The target was an HD domain-containing protein from Bacteroidales.

Target sequence: MTRQDYEAYLERYAEKIEIIRQQAHELHQSVNQIYGDGLPYGYHLDMVVQGVCDYGHLVCAKEDDVLPLFFGSYYHDSIEDARLTYNDVMHVARNLLTEEQALMATEIVYALTNDKGRTRAERAGEKYYAGIRETPYAPFVKLCDRLANTTYSCSAMDSDNTRMKEVYKQEMGHFLQSINAKSDDVRLAVPHEVVLKIAECVIGDIEREERDGTAWWLE

Starting nanobody, numbered sequentially along the chain: QVQLVESGGGLVQPGGSLRLSCAASGFSFSESAMTWVRQAPGKGPEWIATIYKSGRAFYDDSTKGRFTISRDNAKNTLYLQMTSLKPEDTALYYCAKIRYYFLRGYEGSIQYRGPGTQVTVSS

A model of the two together, with the target as the first chain:
């Protein structure tokens, strides 16, 4: 949809989006989850949704999908990190959304849940990515999650964040291939504008690395 | 021309109360989401509360229960009732119209803001 139409829908639904935000923040606070250097986990959720505000017009197919997209984005870690089940998420979503919207939102959250595997490599298994590629909006929300994490890592000066920045840079090619549904459905798109925004963070000299061919995934 | 003009700041003792007002003009106040933000010297902006056109209000946990946001659409005026004031509440207080909904730390969420009113809680 156009950026102008998307922004008008965001304003129309702003109060309900704020309710969703407050509930998601309270959920992760109730399990004492932190982000980065002692921040509330809601800090991370707000960074993810900032990407959804800025770029969601590139994937959102219709007005009725705005609320499921924001719910799915705010609740994307609720099963993995905050001890909700699929049915718990569906129940919460029904209180705020239509039945059809609640199903879409819950499917986004479920697709982004990987509670198996003890290592980063195991958690990034093919079943997980296949589920993402099959679920409308899940590739985009995952991309916004990566944007949030890379933006945070680039703003910090300690050695752990520097290491994670290099990990994200080395992973980007495989990551982008893994979430790419190769579909004409706009709701499954991985917008290049977001990839470029991540690249601004994880690549110090984009022009030099493009010239040298070391950042092949920017094309 | 859009204007937001805050008033009601001043010097108050710990435990005291103040009511801030924000007179709005140049836009449809009744259709707008409005917010209060404060900024202490050497610190970043701190969100306090947002009130939507429905009258529903949302608060940051740090001031919840002590501060109350309200609006009078007939007077195009936004209010912040502050009670149980503490020295750490000392700041410049701004009213603002937001674009969508308030994202903590996102400057693009604020469409218009006023010059602010100083609140000083003496210790």
């Amino acid at each position: 949809m156009t950026r102008q139409d998307y922004e008008a829908y965001l304003e129309r639904y702003a109060e309900k989006i704020e309710i969703i935000r407050q509930q998601a923040h309270e959920l992760h606070q109730s399990v004492n989850q932190i982000y980065g250097d002692g921040l509330p986990y809601g800090y991370h959720l707000d960074m993810v949704v900032q990407g959804v505000c800025d770029y969601g017009h590139l994937v959102c197919a219709k007005e009725d999908d705005v609320l499921p997209l924001f719910f799915g984005s705010y609740y994307h870690d609720s099963i993995e990190d905050a001890r909700l089940t699929y049915n718990d998420v569906m129940h919460v979503a029904r209180n705020l959304l239509t039945e059809e919207q609640a199903l879409m939102a819950t499917e986004i959250v479920y697709a982004l849940t990987n509670d198996k595997g003890r290592t980063r490599a195991e958690r990034a298994g093919e079943k997980y990515y296949a589920g993402i590629r099959e679920t409308p909006y899940a590739p985009f929300v995952k991309l916004c999650d990566r944007l949030a994490n890379t933006t945070y890592s680039c703003s910090a000066m300690d050695s752990d964040n520097t290491r994670m920045k290099e990990v994200y840079k080395q992973e980007m090619g495989h990551f982008l291939q893994s979430i790419n549904a190769k579909s004409d459905d706009v709701r499954l798109a991985v917008p290049h504008e977001v990839v470029l925004k991540i690249a601004e963070c994880v690549i110090g000299d984009i022009e030099r690395e493009e010239r040298d061919g070391t950042a092949w995934w920017l094309e | 021309q859009v204007q937001l003009v805050e008033s009601g700041g001043g010097l108050v003792q710990p435990g005291g109360s103040l009511r801030l007002s924000c007179a709005a003009s140049g836009f449809s106040f009744s259709e707008s989401a409005m917010t209060w933000v404060r900024q202490a010297p050497g610190k970043g902006p701190e969100w306090i509360a947002t009130i939507y056109k429905s009258g529903r209000a949302f608060y940051d946990d740090s001031t919840k229960g002590r501060f109350t946001i309200s609006r009078d659409n007939a007077k195009n005026t936004l209010y912040l009732q502050m009670t149980s004031l503490k020295p750490e509440d000392t700041a410049l207080y701004y009213c603002a119209k937001i674009r969508y909904y308030f994202l903590r730390g996102y400057e693009g969420s604020i469409q218009y803001r006023g010059p602010g009113t100083q609140v000083t809680v003496s210790s």

All structures and binding outcomes were predictions drawn from modeled interfaces, and none was measured.

The first mutant had arginine in place of the binder's Tyr100, a CDR3 residue that lay against target Glu7 and Leu10. It was predicted to bind far worse than its parent, the starting design. No reliable pose emerged, so there was no sign that a positive charge near Glu7 could compensate for the ring.

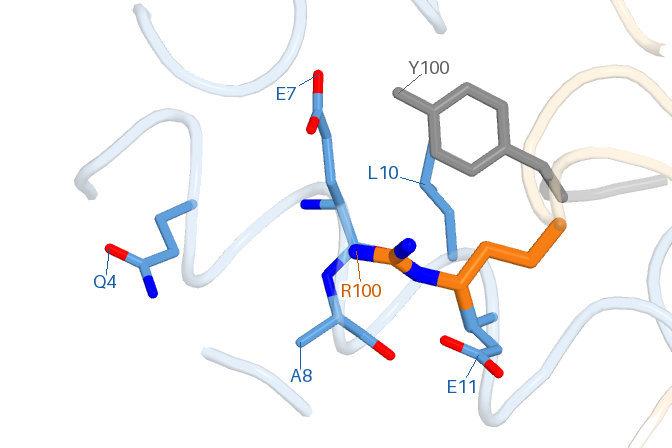
Arginine (orange) in place of Tyr100 (gray), with target Gln4, Glu7, Ala8, Leu10 and Glu11 (blue). Here and below, any dashes link polar atoms that lie close in one sampled model; the text follows the consensus of the predictions, so the two can differ.

Aspartate in place of Tyr100 set the opposite charge beside target Glu7 and Leu10. Computed binding went down sharply. The complex was again uncertain, though repulsion from nearby glutamates and lost cover for Leu10 were plausible causes.

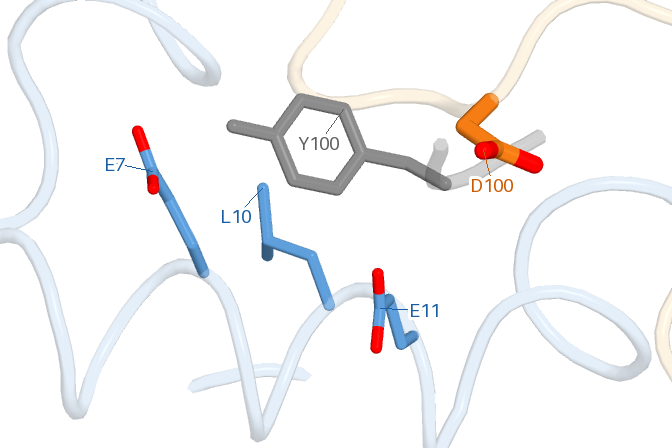
Aspartate in place of Tyr100, with target Glu7, Leu10 and Glu11.

In CDR2, histidine in place of Phe58 altered a ring that rested on target Glu18, Ile19 and Gln22. The predicted effect was strongly negative. The binder could not be placed with confidence; a smaller, more polar ring may have suited this helical surface poorly.

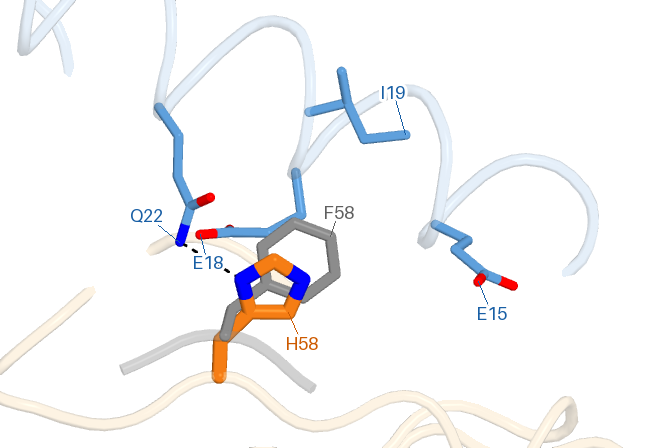
Histidine in place of Phe58, with target Glu15, Glu18, Ile19 and Gln22.

Lysine in place of Tyr100 revisited the contact with target Glu7 and Leu10. This change was expected to hurt greatly, and it gave no dependable pose. Since charges of both signs fared badly, loss of the aromatic ring was the simplest shared explanation.

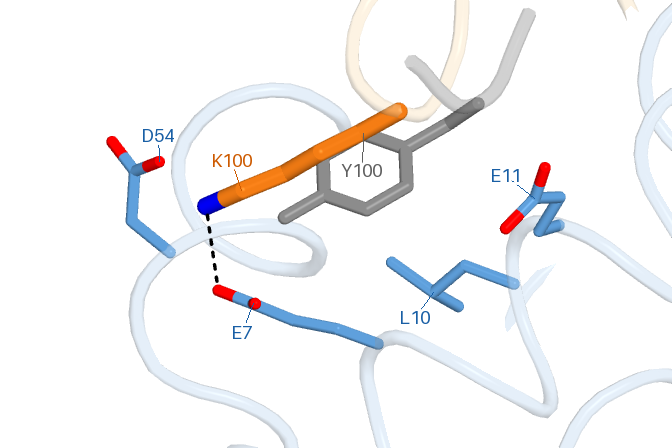
Lysine in place of Tyr100, with target Glu7, Leu10, Glu11 and Asp54.

The next mutant carried leucine in place of Arg56, a CDR2 residue touching target Glu15 and Ile19. It was predicted to bind better and became the parent. Leucine kept both contacts, while binder Tyr52 gained a hydrogen bond to target Glu18. Arginine had formed no salt bridge here, so a compact nonpolar side chain probably better matched Ile19 and the carbon stem of Glu15.

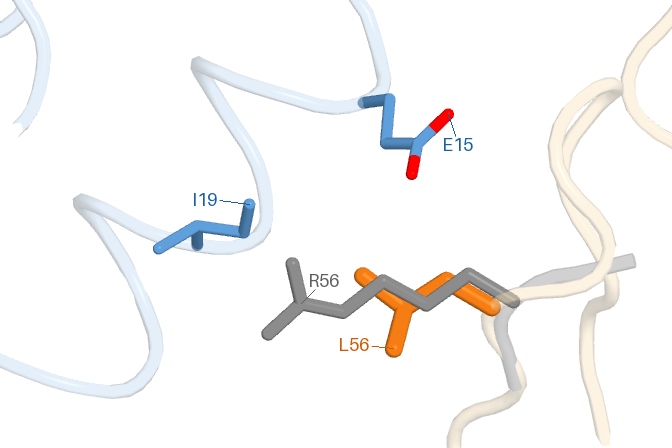
Leucine in place of Arg56, with target Glu15 and Ile19.

Histidine in place of Phe58 was then tested in the Leu56 parent, where the phenyl ring met target Glu18 and Gln22. Computed binding went down. Histidine touched and hydrogen-bonded to Glu18 but lost Gln22. Elsewhere, binder Leu103 reached target Asp46 and binder Tyr106 hydrogen-bonded to target Asp54, yet these gains apparently did not replace the broader packing of phenylalanine.

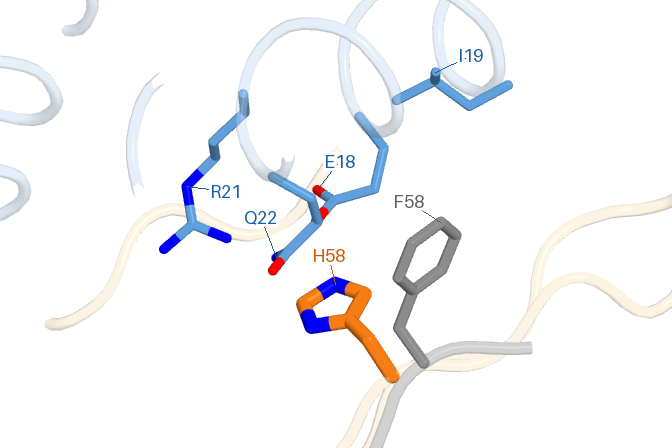
Histidine in place of Phe58, with target Glu18, Ile19, Arg21 and Gln22.

Asparagine in place of Arg99 changed a CDR3 residue that only grazed target Glu7 and Glu11. The change was predicted to weaken binding. Asparagine brushed Glu11 alone. Binder Tyr101 traded target Phe70 for Glu18, binder Phe102 reached target Cys53, and the Tyr52 hydrogen bond disappeared. Arginine may have attracted the acidic patch without close contact.

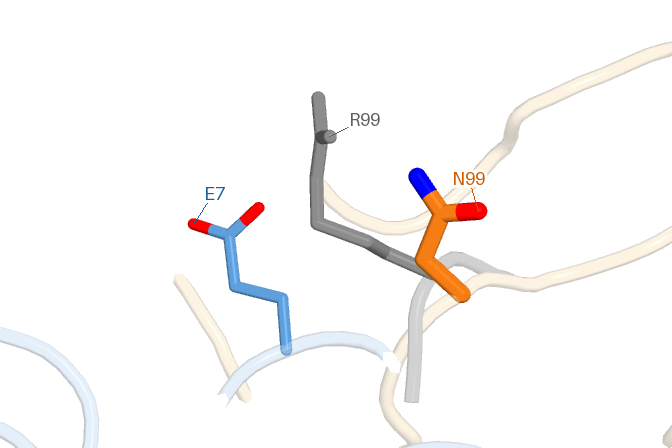
Asparagine in place of Arg99, with target Glu7.

Glutamine in place of Phe58 substituted an amide for the ring lying on target Glu18 and Gln22. This mutant was predicted to bind much worse. Like histidine, glutamine hydrogen-bonded to Glu18 and lost Gln22. Binder Leu56 and Tyr101 also engaged Glu18, while Tyr52 lost its bond there and Tyr101 left target Phe70. Position 58 thus seemed to need nonpolar bulk more than hydrogen bonding.

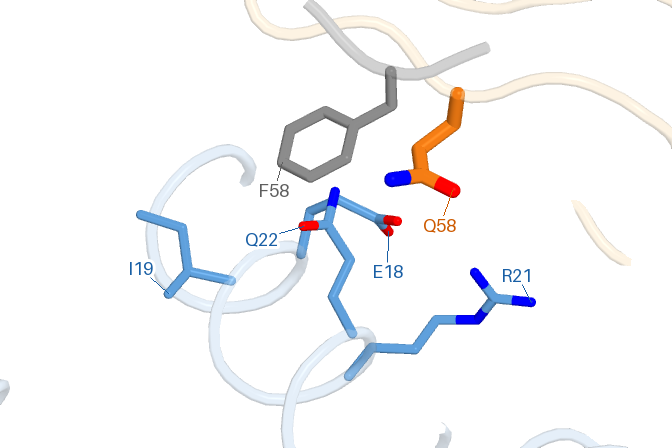
Glutamine in place of Phe58, with target Glu18, Ile19, Arg21 and Gln22.

Another CDR2 mutant had histidine in place of Tyr52, which covered target Ala14, Glu15 and Glu18 and hydrogen-bonded to the last. Computed binding went down steeply. Without a trustworthy pose, the shorter reach of histidine remained only a possible explanation.

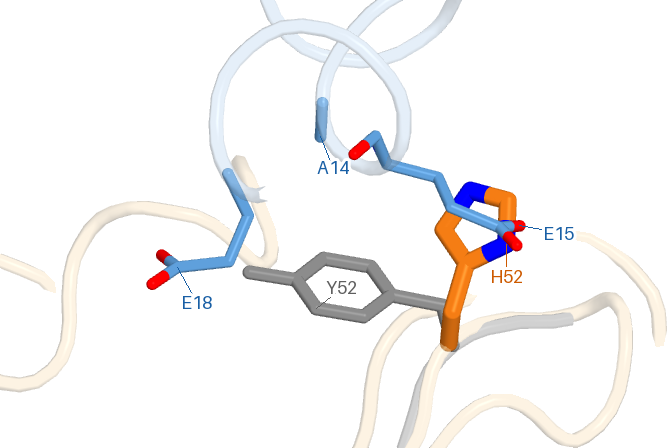
Histidine in place of Tyr52, laid onto the parent's pose, with target Ala14, Glu15 and Glu18.

At the base of CDR3, histidine was put in place of Lys97, which formed a salt bridge with target Glu11. The predicted effect was large and negative. Histidine made no stable target contact. Although binder Arg104 reached target Asp46, Tyr52 lost its hydrogen bond and Tyr101 left target Phe70. A shorter, mostly neutral side chain presumably could not stand in for lysine beside the glutamate.

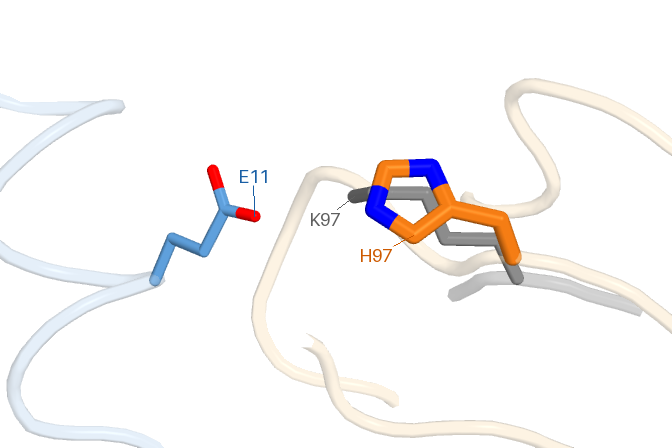
Histidine in place of Lys97, with target Glu11.

Serine in place of Leu103 shortened a CDR3 side chain that leaned on target Gln50. Computed binding was essentially unchanged, and the parent was retained. Serine only skimmed Gln50 and Cys53. Binder Tyr101 lost target Ile17, Phe70 and its hydrogen bond to Tyr74, but binder Phe102 picked up Ala14, Ile17 and Phe70, perhaps offsetting those losses.

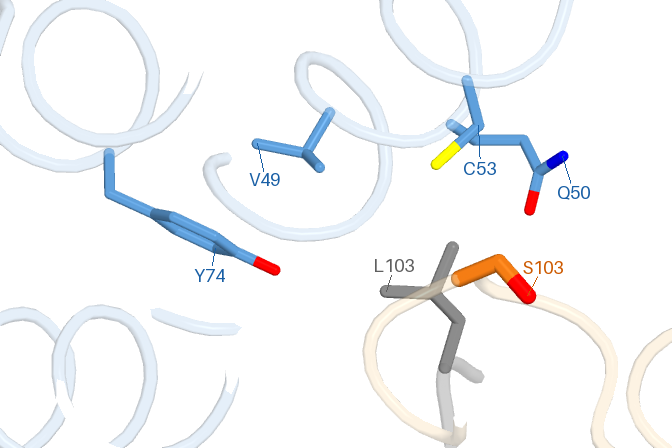
Serine in place of Leu103, with target Val49, Gln50, Cys53 and Tyr74.

Proline in place of Arg104 altered the adjacent CDR3 residue, which had only marginal contact with target Asp46. The change was expected to help and joined Leu56 in the parent. Proline settled against target Arg21, binder Leu103 spread onto target Asp46 and Val49, and binder Tyr106 hydrogen-bonded to target Asp54, although the Lys97 salt bridge was lost. Proline may have shaped the loop favorably while removing a like charge near Arg21.

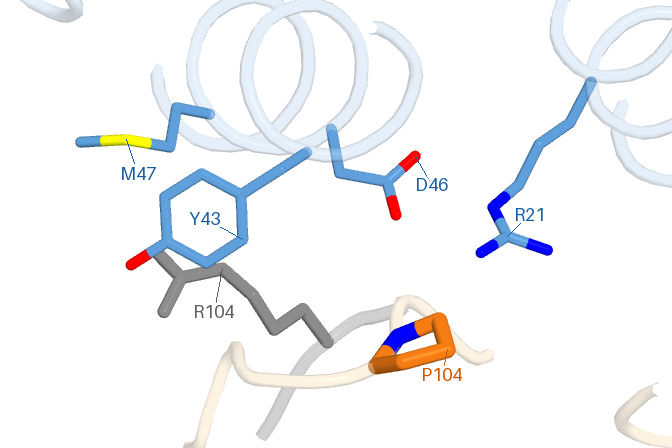
Proline in place of Arg104, with target Arg21, Tyr43, Asp46 and Met47.

Leucine in place of Pro104 then exchanged the residue resting on target Arg21. The predicted effect was negative. Leucine contacted target Asp46 and Met47 instead. The Lys97 salt bridge returned, but the Tyr52 hydrogen bond vanished, Phe58 left target Ile19 and Tyr100 left target Cys53. Because leucine was also uncharged, the advantage of proline probably involved its shape or rigidity.

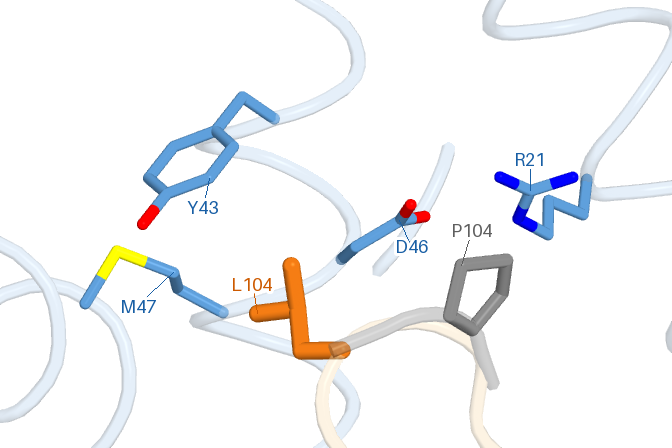
Leucine in place of Pro104, with target Arg21, Tyr43, Asp46 and Met47.

In CDR2, leucine was introduced in place of Ser54, which hydrogen-bonded to target Glu15. This was predicted to weaken binding greatly. Leucine lay against Glu15 and bonded to it only through the backbone, suggesting that the small hydroxyl side chain was the better partner for the carboxylate.

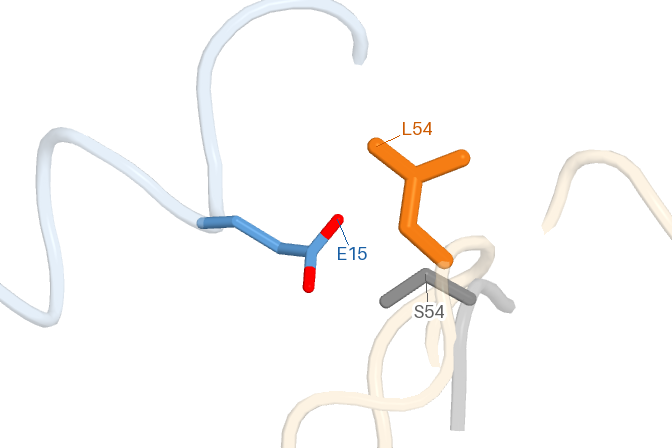
Leucine in place of Ser54, with target Glu15.

Proline in place of Leu103 changed a residue that by then touched target Asp46, Val49 and Gln50. Computed binding went up, and this mutant became the parent. Proline kept those contacts. Binder Tyr100 gained a hydrogen bond to target Arg3, and binder Tyr101 gained packing and a backbone-to-backbone hydrogen bond with target Leu10. The Tyr52 hydrogen bond was lost, as were the contacts of Tyr100 with target Cys53 and Tyr106 with target Gln50. Consecutive prolines may have held the preceding aromatic residues in a better arrangement.

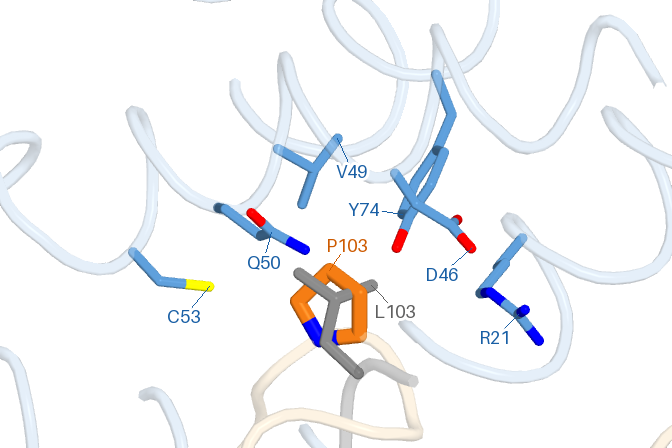
Proline in place of Leu103, with target Arg21, Asp46, Val49, Gln50, Cys53 and Tyr74.

Lysine in place of Pro103 put a flexible, charged residue at the contact with target Asp46, Val49 and Gln50. The mutant was predicted to bind far worse. Lysine retained only Asp46, without a salt bridge. The hydrogen bonds to target Arg3 and Leu10 disappeared and binder Phe58 left target Ile19, consistent with proline having organized the interface beyond its own contacts.

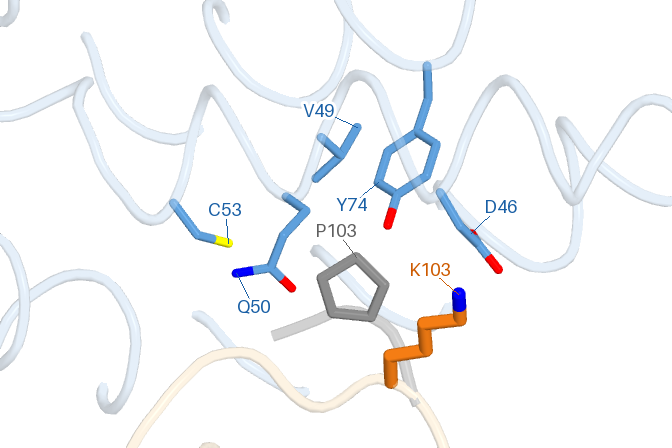
Lysine in place of Pro103, with target Asp46, Val49, Gln50, Cys53 and Tyr74.

The best design carried leucine in place of Arg56 and prolines in place of Leu103 and Arg104. It was predicted to bind far better than the starting nanobody, with a confidently modeled interface.

Final sequence: QVQLVESGGGLVQPGGSLRLSCAASGFSFSESAMTWVRQAPGKGPEWIATIYKSGLAFYDDSTKGRFTISRDNAKNTLYLQMTSLKPEDTALYYCAKIRYYFPPGYEGSIQYRGPGTQVTVSS

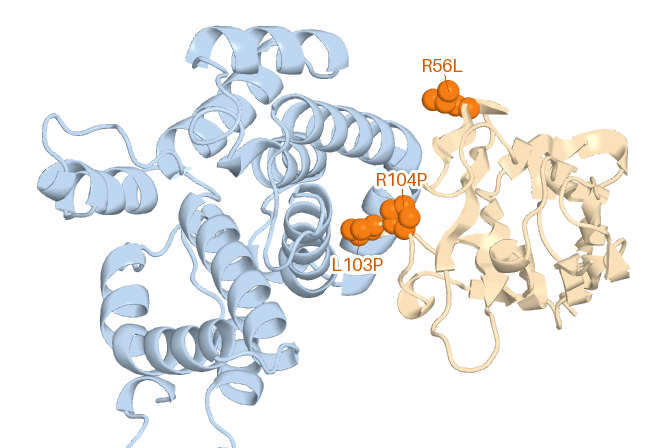
The final complex, with the target in pale blue, the binder in pale orange and the changed side chains as orange spheres.

Overall, the predictions favored aromatic and compact nonpolar side chains laid across the target's helices. In CDR2, this meant Tyr52 over target Ala14, Glu15 and Glu18, Leu56 over Glu15 and Ile19, and Phe58 over Glu18, Ile19 and Gln22, with the small, polar Ser54 bonding to Glu15. In CDR3, they favored Tyr100 against target Arg3, Glu7, Leu10 and Glu11, and rigid prolines at 103 and 104 against Asp46, Val49, Gln50 and Arg21. Binder Tyr101, reaching target Leu10, Ile17, Phe70 and Tyr74, and Phe102, on Gln50, Cys53 and Asp54, also carried the interface but were never varied. Positive residues were preferred at binder positions 97 and 99, although neither made a firm contact in the final model. The predictions argued against charge at 100, histidine at 52, polar replacements at 58, leucine at 54 or 104, and lysine at 103.